Reading mutations in a nanobody designed against a Ryr domain protein

The starting design is a 123-residue nanobody with no reliably predicted position on its target, a ryanodine receptor Ryr domain-containing protein from Phycisphaerales (possibly just one domain of it). All structures here are modelled, and outcomes reflect computed assessments of the interface, not measured affinities.

Target: MSRPRDVLPPDRLADAAEAALQAAVEFADHNNGAWVYPAALMGTPDQPDCLAPYTKWEIEQACEFLVRLGYIEKRAA

Starting design: QVQLQESGGGLVQAGGSLRLSCAASGRDFILVPMGWFRQAPGKEREFVTAIRLISGKTNYADSVKGRFTISRDNAKNTAYLQMNSLKPEDTAVYYCAGATSRDVNKESGYGYWGQGTQVTVSS

Modelled complex:
Amino acid sequence: MSRPRDVLPPDRLADAAEAALQAAVEFADHNNGAWVYPAALMGTPDQPDCLAPYTKWEIEQACEFLVRLGYIEKRAA
Amino acid sequence: QVQLQESGGGLVQAGGSLRLSCAASGRDFILVPMGWFRQAPGKEREFVTAIRLISGKTNYADSVKGRFTISRDNAKNTAYLQMNSLKPEDTAVYYCAGATSRDVNKESGYGYWGQGTQVTVSS
Repeated sequence: MSRPRDVLPPDRLADAAEAALQAAVEFADHNNGAWVYPAALMGTPDQPDCLAPYTKWEIEQACEFLVRLGYIEKRAA
Repeated sequence: QVQLQESGGGLVQAGGSLRLSCAASGRDFILVPMGWFRQAPGKEREFVTAIRLISGKTNYADSVKGRFTISRDNAKNTAYLQMNSLKPEDTAVYYCAGATSRDVNKESGYGYWGQGTQVTVSS
């Protein structure tokens, strides 16, 4: 059985989480205060540059981490 | 939208201390790195320090290392700049800023700015 997921190093997880938050803030600033779950931006024309160093999987891990910390809410897609 | 309000500026003698506060309104601001910049009369605005939310890592301009300390209180949505051992050359308008990019050490990395608070250090 393959591993269910890779483990992000703590420093990279923190960096990805910061990038995800910055993406959500930038989106809200340009969209009349509307919030977006940051992983939903990955691979779209609206993807902010701050997410470029990360894969969608990494940003998904970062978002789950942010949800557990209480900085963002999980939304049904 | 995000609004930043600095406070704590004033007049102080050389060798003294001041603590600046930056209160953010709008839930979104507490989610980004925060920085302090300053602008002396006739000079360009310069980086002083920044702090990241998640890691808590800090960075300081060489001119203030060992004398200034940045911190943040996320429950109060506030950043602080403790300024110790103040010198006349620290006289400037101090600005609180919120990051909009990954490069938190440069003015261009910030898109949210306060109006500034005057710090004057007399000899």

Numbering runs sequentially along each chain, without an antibody scheme. Each candidate is made from, and compared with, the working design, the best one so far.

What does Y112T do in the binder's CDR3, where Tyr112 has no dependable contacts to go by? It is predicted to diminish binding. The nanobody still has no settled position, so contacts cannot explain the result.

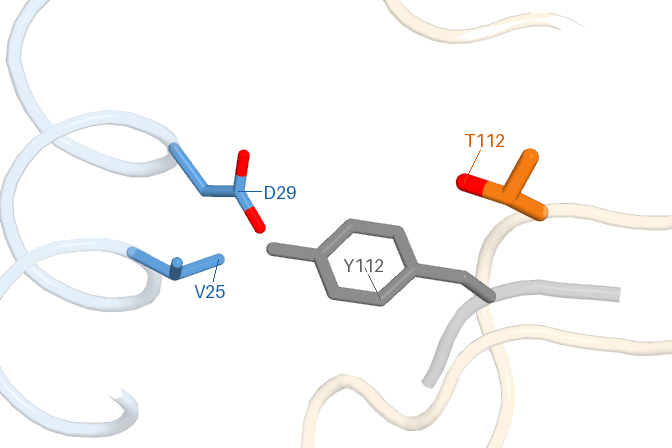
Y112T is shown with target Val25 and Asp29, with the old side chain gray, the new one orange and target residues blue. In every panel, a dashed line is a polar contact in that particular model; the description keeps to bonds found in a majority of the models.

How do F29N in CDR1 and S101T in CDR3 fare, with neither old residue reliably placed? The candidate ranks better and becomes the working design. A pose emerges in which Thr101 makes a backbone hydrogen bond to target Gln22, while Asn29 has no steady partner. Either mutation could be responsible.

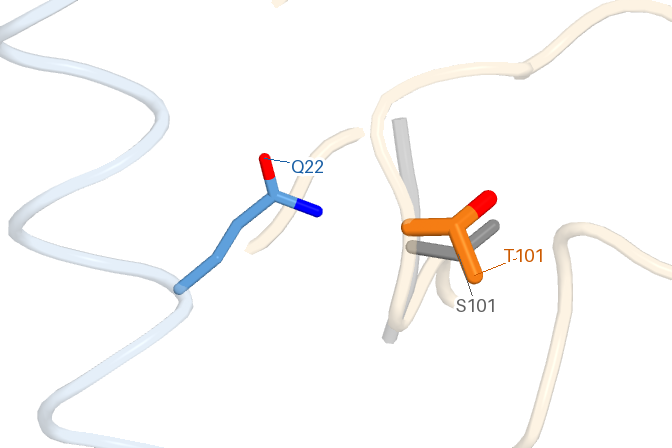
S101T is shown with target Gln22.

What follows from K57S in CDR2 with R102K in CDR3? Lys57 has no steady contact. Arg102 forms salt bridges with target Asp15 and Glu18, hydrogen-bonds to the Asp15 backbone, and packs against Asp15, Ala19 and Cys50. Predicted binding is greatly reduced, and the pose becomes uncertain. The well-connected arginine is the likelier loss, though this pair cannot establish that.

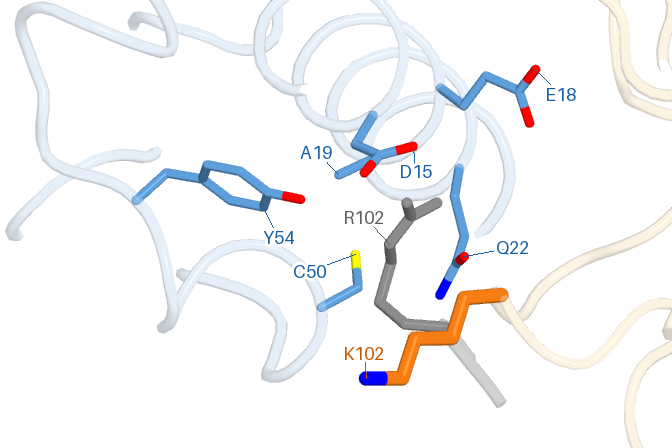
R102K is shown with target Asp15, Glu18, Ala19, Gln22, Cys50 and Tyr54.

What about L31V in CDR1 with Y112E, when Leu31 rests on target Tyr71 and Tyr112 on target Val25 and Asp29? This candidate ranks far worse and cannot be placed reliably. Glutamate might be repelled by target Asp29, and valine might fall short of Tyr71, but their effects are not separated.

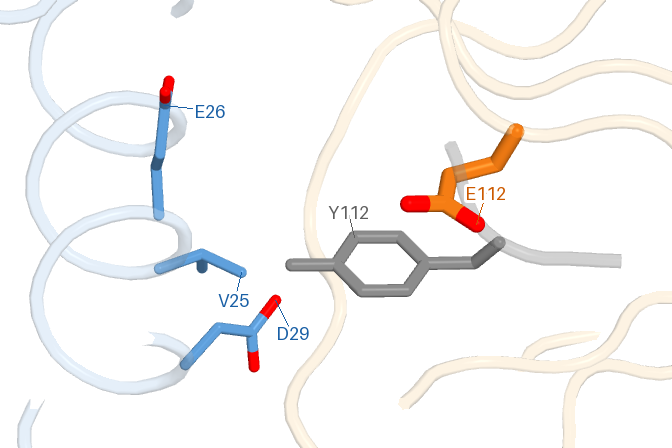
Y112E is shown with target Val25, Glu26 and Asp29.

How does R102M change things, given Arg102's salt bridges to target Asp15 and Glu18? Predicted binding is reduced, and no clear pose remains. Methionine is long and flexible but lacks arginine's guanidinium group, which probably anchors the loop at this acidic patch.

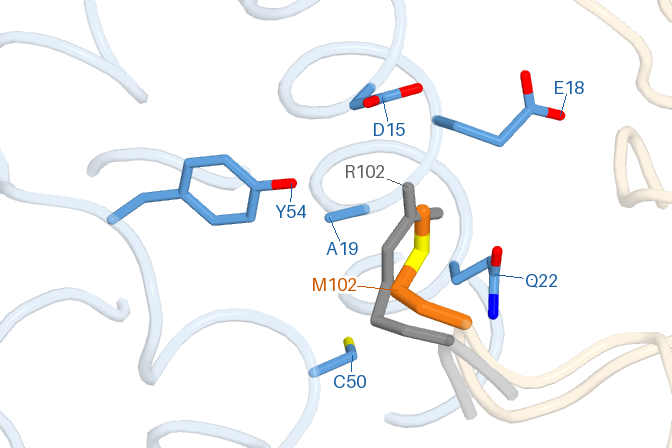
R102M is shown with target Asp15, Glu18, Ala19, Gln22, Cys50 and Tyr54.

And R102K alone, replacing the same arginine beside target Asp15 and Glu18? It ranks far worse, again without a dependable pose, so this mutation is damaging even without K57S. Lysine keeps the charge yet fares worse than methionine, suggesting that arginine's flat shape and spread of hydrogen-bond donors matter beyond charge.

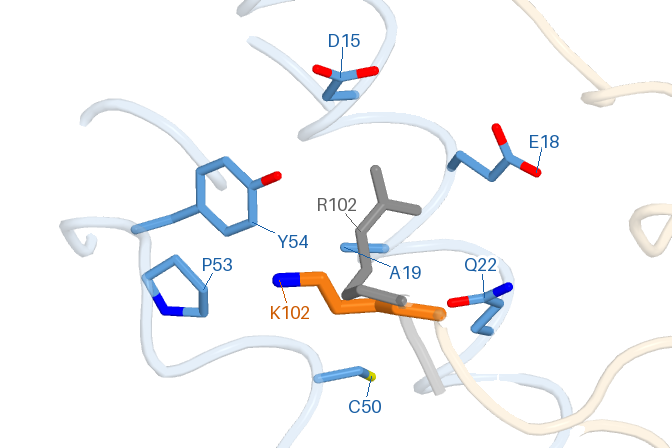
R102K is shown with target Asp15, Glu18, Ala19, Gln22, Cys50, Pro53 and Tyr54.

What happens with P33A in CDR1, where Pro33 lies against target Glu18 and Gln22? It is predicted to boost binding greatly and joins the working design. Ala33 has no steady contact, but the pose shifts. Binder Asn29 hydrogen-bonds to the backbone of target Tyr71, Val32 moves from target Val25 to Leu21, and Arg52 gains a salt bridge to target Asp15. Binder Arg27 and Leu31 lose their packing on target Gly33 and Tyr71, respectively. Removing proline's rigid ring may let the loops settle more favorably.

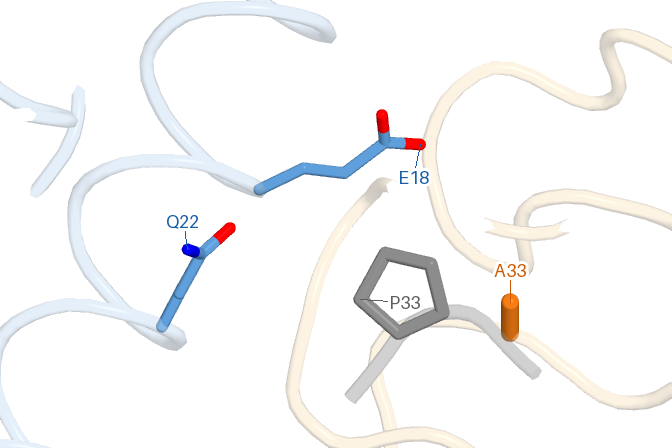
P33A is shown with target Glu18 and Gln22.

How do the CDR1 mutations I30L and L31K compare, when Ile30 packs against target Val25 and Trp35, and Leu31 only grazes target Leu21 and Tyr71? The pair ranks worse. Leu30 keeps only Val25, and Lys31 just brushes Leu21. Binder Arg52 also loses its bridge to target Asp15, and Ile54 its backbone hydrogen bond to Glu18, so a disturbance in CDR1 seems to spread to CDR2.

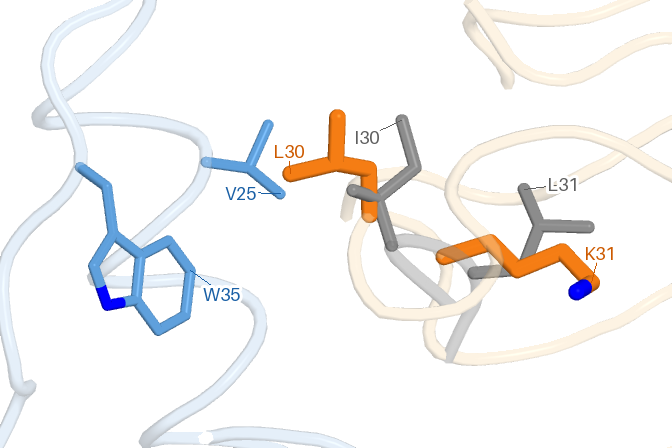
I30L and L31K are shown with target Val25 and Trp35.

What is the effect of T100R in CDR3, where Thr100 sits against target Val25? Predicted binding is sharply reduced. Arg100 keeps Val25 and adds a salt bridge to target Asp29, and Arg102 gains a hydrogen bond to target Tyr54, but binder Asn29 loses its bond to target Tyr71. The contacts do not explain so large a drop; the long side chain may fit poorly despite its new bridge.

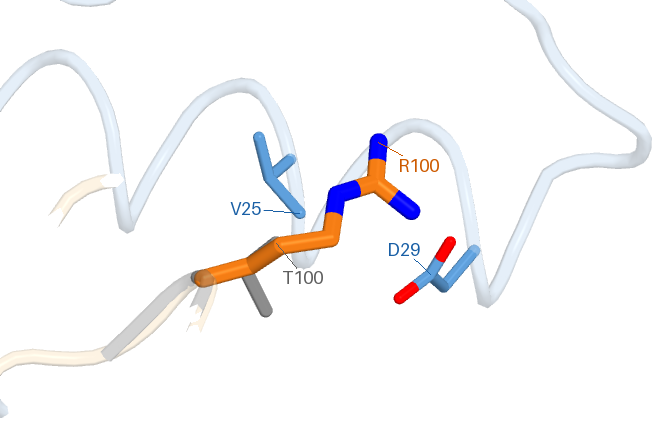
T100R is shown with target Val25 and Asp29.

What comes of N29L with I54F in CDR2? Asn29 hydrogen-bonds to the backbone of target Tyr71, while Ile54 packs against target Ala14, Ala17, Glu18 and Tyr71 and makes a backbone hydrogen bond to Glu18. Together they are predicted to diminish binding severely. Leu29 merely skims Tyr71. Phe54 reaches target Leu21, Leu66 and Leu69 but gives up Ala17 and the Glu18 bond. The extra hydrophobic contact may not repay the lost hydrogen bonds.

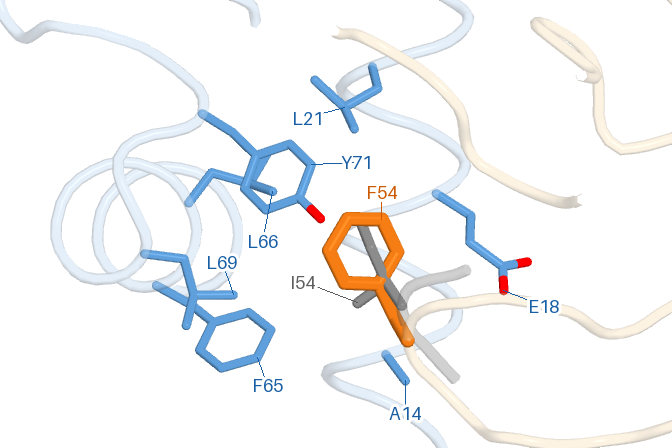
I54F is shown with target Ala14, Glu18, Leu21, Phe65, Leu66, Leu69 and Tyr71.

How about V32L in CDR1 and L53I in CDR2, with Val32 against target Glu18 and Leu21, and Leu53 lightly touching target Glu18 and Tyr71? The candidate ranks worse. Leu32 adds target Gln22, and Ile53 grazes only Tyr71. Binder Arg52 loses its Asp15 bridge and Glu18 packing, and Ile54 its Glu18 hydrogen bond. Either shape change could be nudging CDR2 off the target helix.

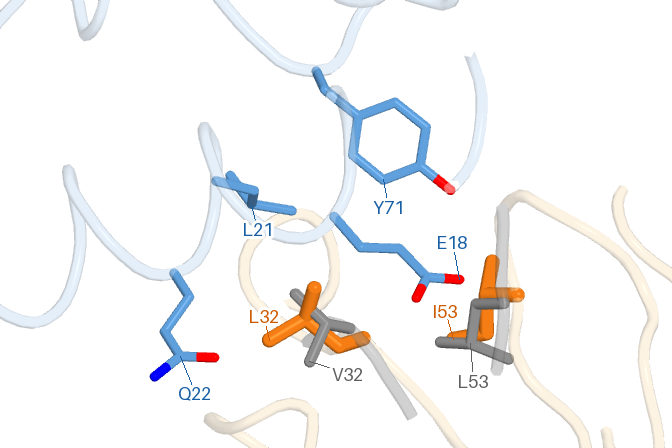
V32L and L53I are shown with target Glu18, Leu21, Gln22 and Tyr71.

What do L31W and T100V do, given Leu31's light touch on target Leu21 and Tyr71, and Thr100's packing on target Val25? Predicted binding is much reduced. Trp31 only brushes Leu21, Val100 retains Val25, and binder Asn29 loses its hydrogen bond to target Tyr71. Tryptophan's bulk or the missing threonine hydroxyl could be the cause.

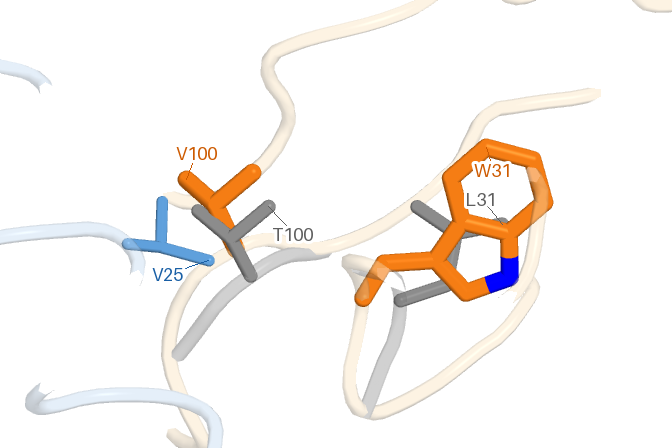
T100V and L31W are shown with target Val25.

Where does N29W with R52N in CDR2 lead? Asn29 bonds to the backbone of target Tyr71, and Arg52 bridges target Asp15 and Glu18 while packing against the latter. The pair ranks far worse, leaving the pose unresolved. Short, neutral asparagine cannot form those salt bridges, a plausible cause, although bulky Trp29 may contribute.

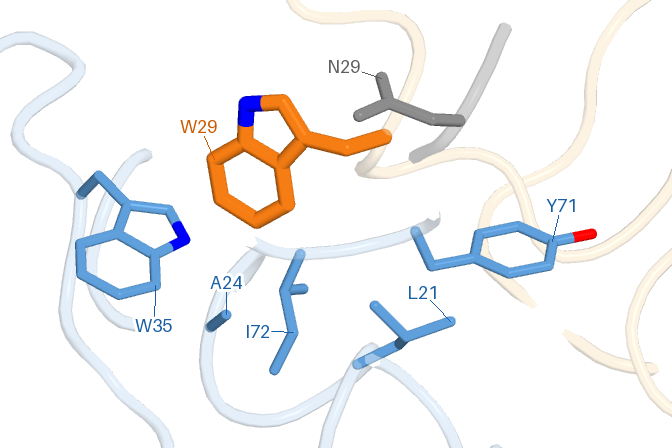
N29W is shown with target Leu21, Ala24, Trp35, Tyr71 and Ile72.

What results from A99S and G111S, at CDR3 positions with no steady target contact? Predicted binding is improved, and both are carried into the working design. Neither serine steadily touches the target, but binder Arg102 gains a hydrogen bond to the backbone of target Cys50. One or both may help shape the loop that presents it.

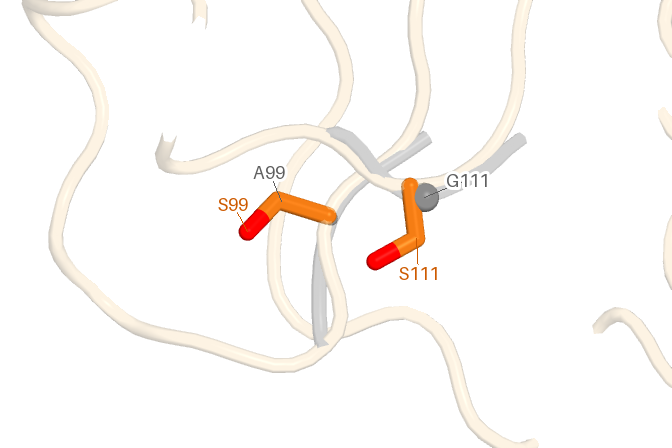
A99S and G111S are shown, with no target residue close enough to draw.

How do I30G and I54A fare, when Ile30 meets target Val25 and Ile54 lies against target Ala14, Ala17, Glu18 and Tyr71? They are predicted to diminish binding greatly, and the model no longer settles on a pose. Both strip away hydrophobic bulk that probably helps seat the nanobody, though their shares are unknown.

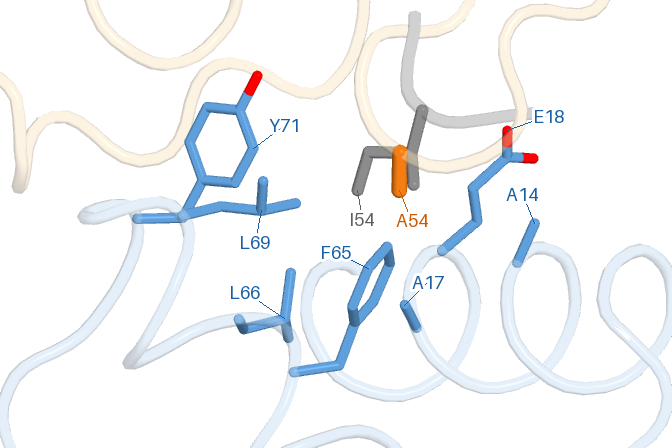
I54A is shown with target Ala14, Ala17, Glu18, Phe65, Leu66, Leu69 and Tyr71.

What does R102L do? Arg102 now packs against target Glu18 and Ala19, and hydrogen-bonds to Gln22, Tyr54 and the Cys50 backbone. The candidate ranks worse. Leu102 keeps the Glu18 packing and a backbone hydrogen bond to Gln22, but its nonpolar side chain cannot make the other bonds, and binder Val32 loses target Gln22. As with methionine and lysine, the missing guanidinium is the likely reason.

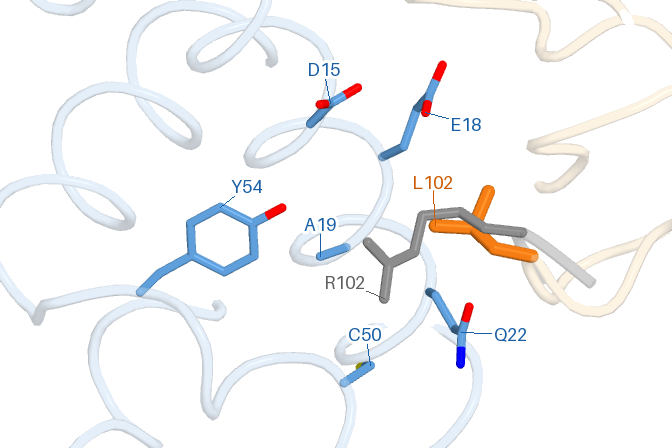
R102L is shown with target Asp15, Glu18, Ala19, Gln22, Cys50 and Tyr54.

What about K106R and S108E in CDR3, where neither old residue has a steady target partner? Predicted binding is essentially unchanged, and the working design stays as it is. The new side chains also find no lasting contact, so they probably have little bearing on the interface.

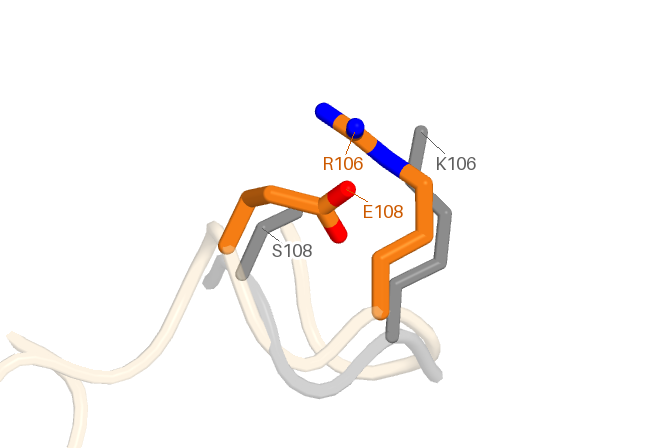
K106R and S108E are shown, with no target residue close enough to draw.

How do N29D and L31R compare, when Asn29 and Leu31 each now only graze target Leu21 and Tyr71? Predicted binding is reduced. Binder Asp29 makes no steady contact, and Arg31 just skims Leu21. Charges may be unwelcome beside this hydrophobic patch, but such light contacts explain little.

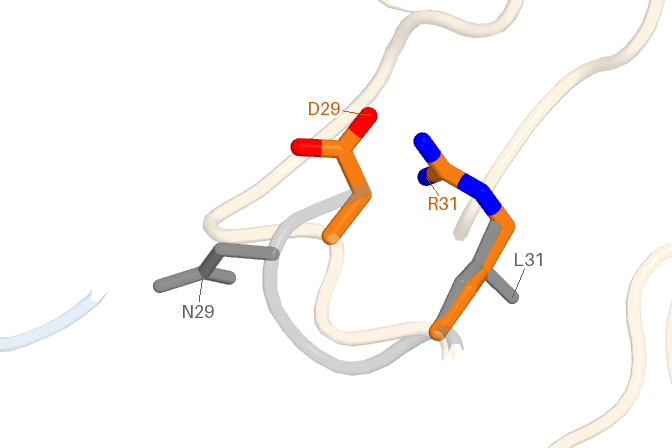
N29D and L31R are shown with the old binder laid onto the new pose and no target residue close enough to draw.

The best design overall carries F29N, P33A, A99S, S101T and G111S. It ranks far better than the start, and its interface is predicted with confidence.

Best design: QVQLQESGGGLVQAGGSLRLSCAASGRDNILVAMGWFRQAPGKEREFVTAIRLISGKTNYADSVKGRFTISRDNAKNTAYLQMNSLKPEDTAVYYCAGSTTRDVNKESGYSYWGQGTQVTVSS

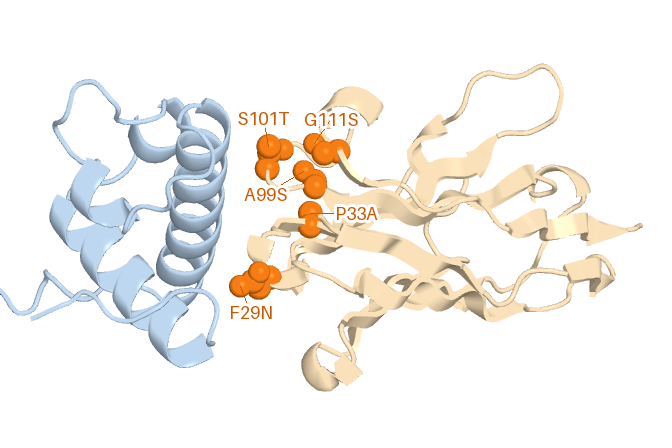
The final complex is shown with the target pale blue, the binder pale orange and side chains that differ from the start as orange spheres.

The predictions favor a binder that meets the target helix from Ala14 to Val25 with both polar and hydrophobic groups. Binder position 102 wants arginine, which hydrogen-bonds to target Gln22, Tyr54 and Cys50; lysine, methionine and leucine all rank lower. In CDR2, Arg52 bridges target Asp15 and Glu18, Lys57 bridges Asp15, and Ser55 hydrogen-bonds to Glu18, which points to positive charges and hydrogen-bond donors there.

Medium-sized, branched side chains appear to suit the packing: binder Ile54 on target Ala14, Ala17, Glu18 and Tyr71, Val32 on Glu18, Leu21 and Gln22, Ile30 and Thr100 on Val25, and Thr101 on Gln22. Away from direct contact, the predictions favor alanine over proline at binder position 33, and serines at 99 and 111 as a pair.

They argue against replacing Arg102, putting arginine at 100, or disturbing CDR2's hold on target Asp15 and Glu18. Resizing binder residues 30, 32 and 54, or adding bulk or charge at 29 and 31, also looks unfavorable, though that evidence comes only from paired mutations.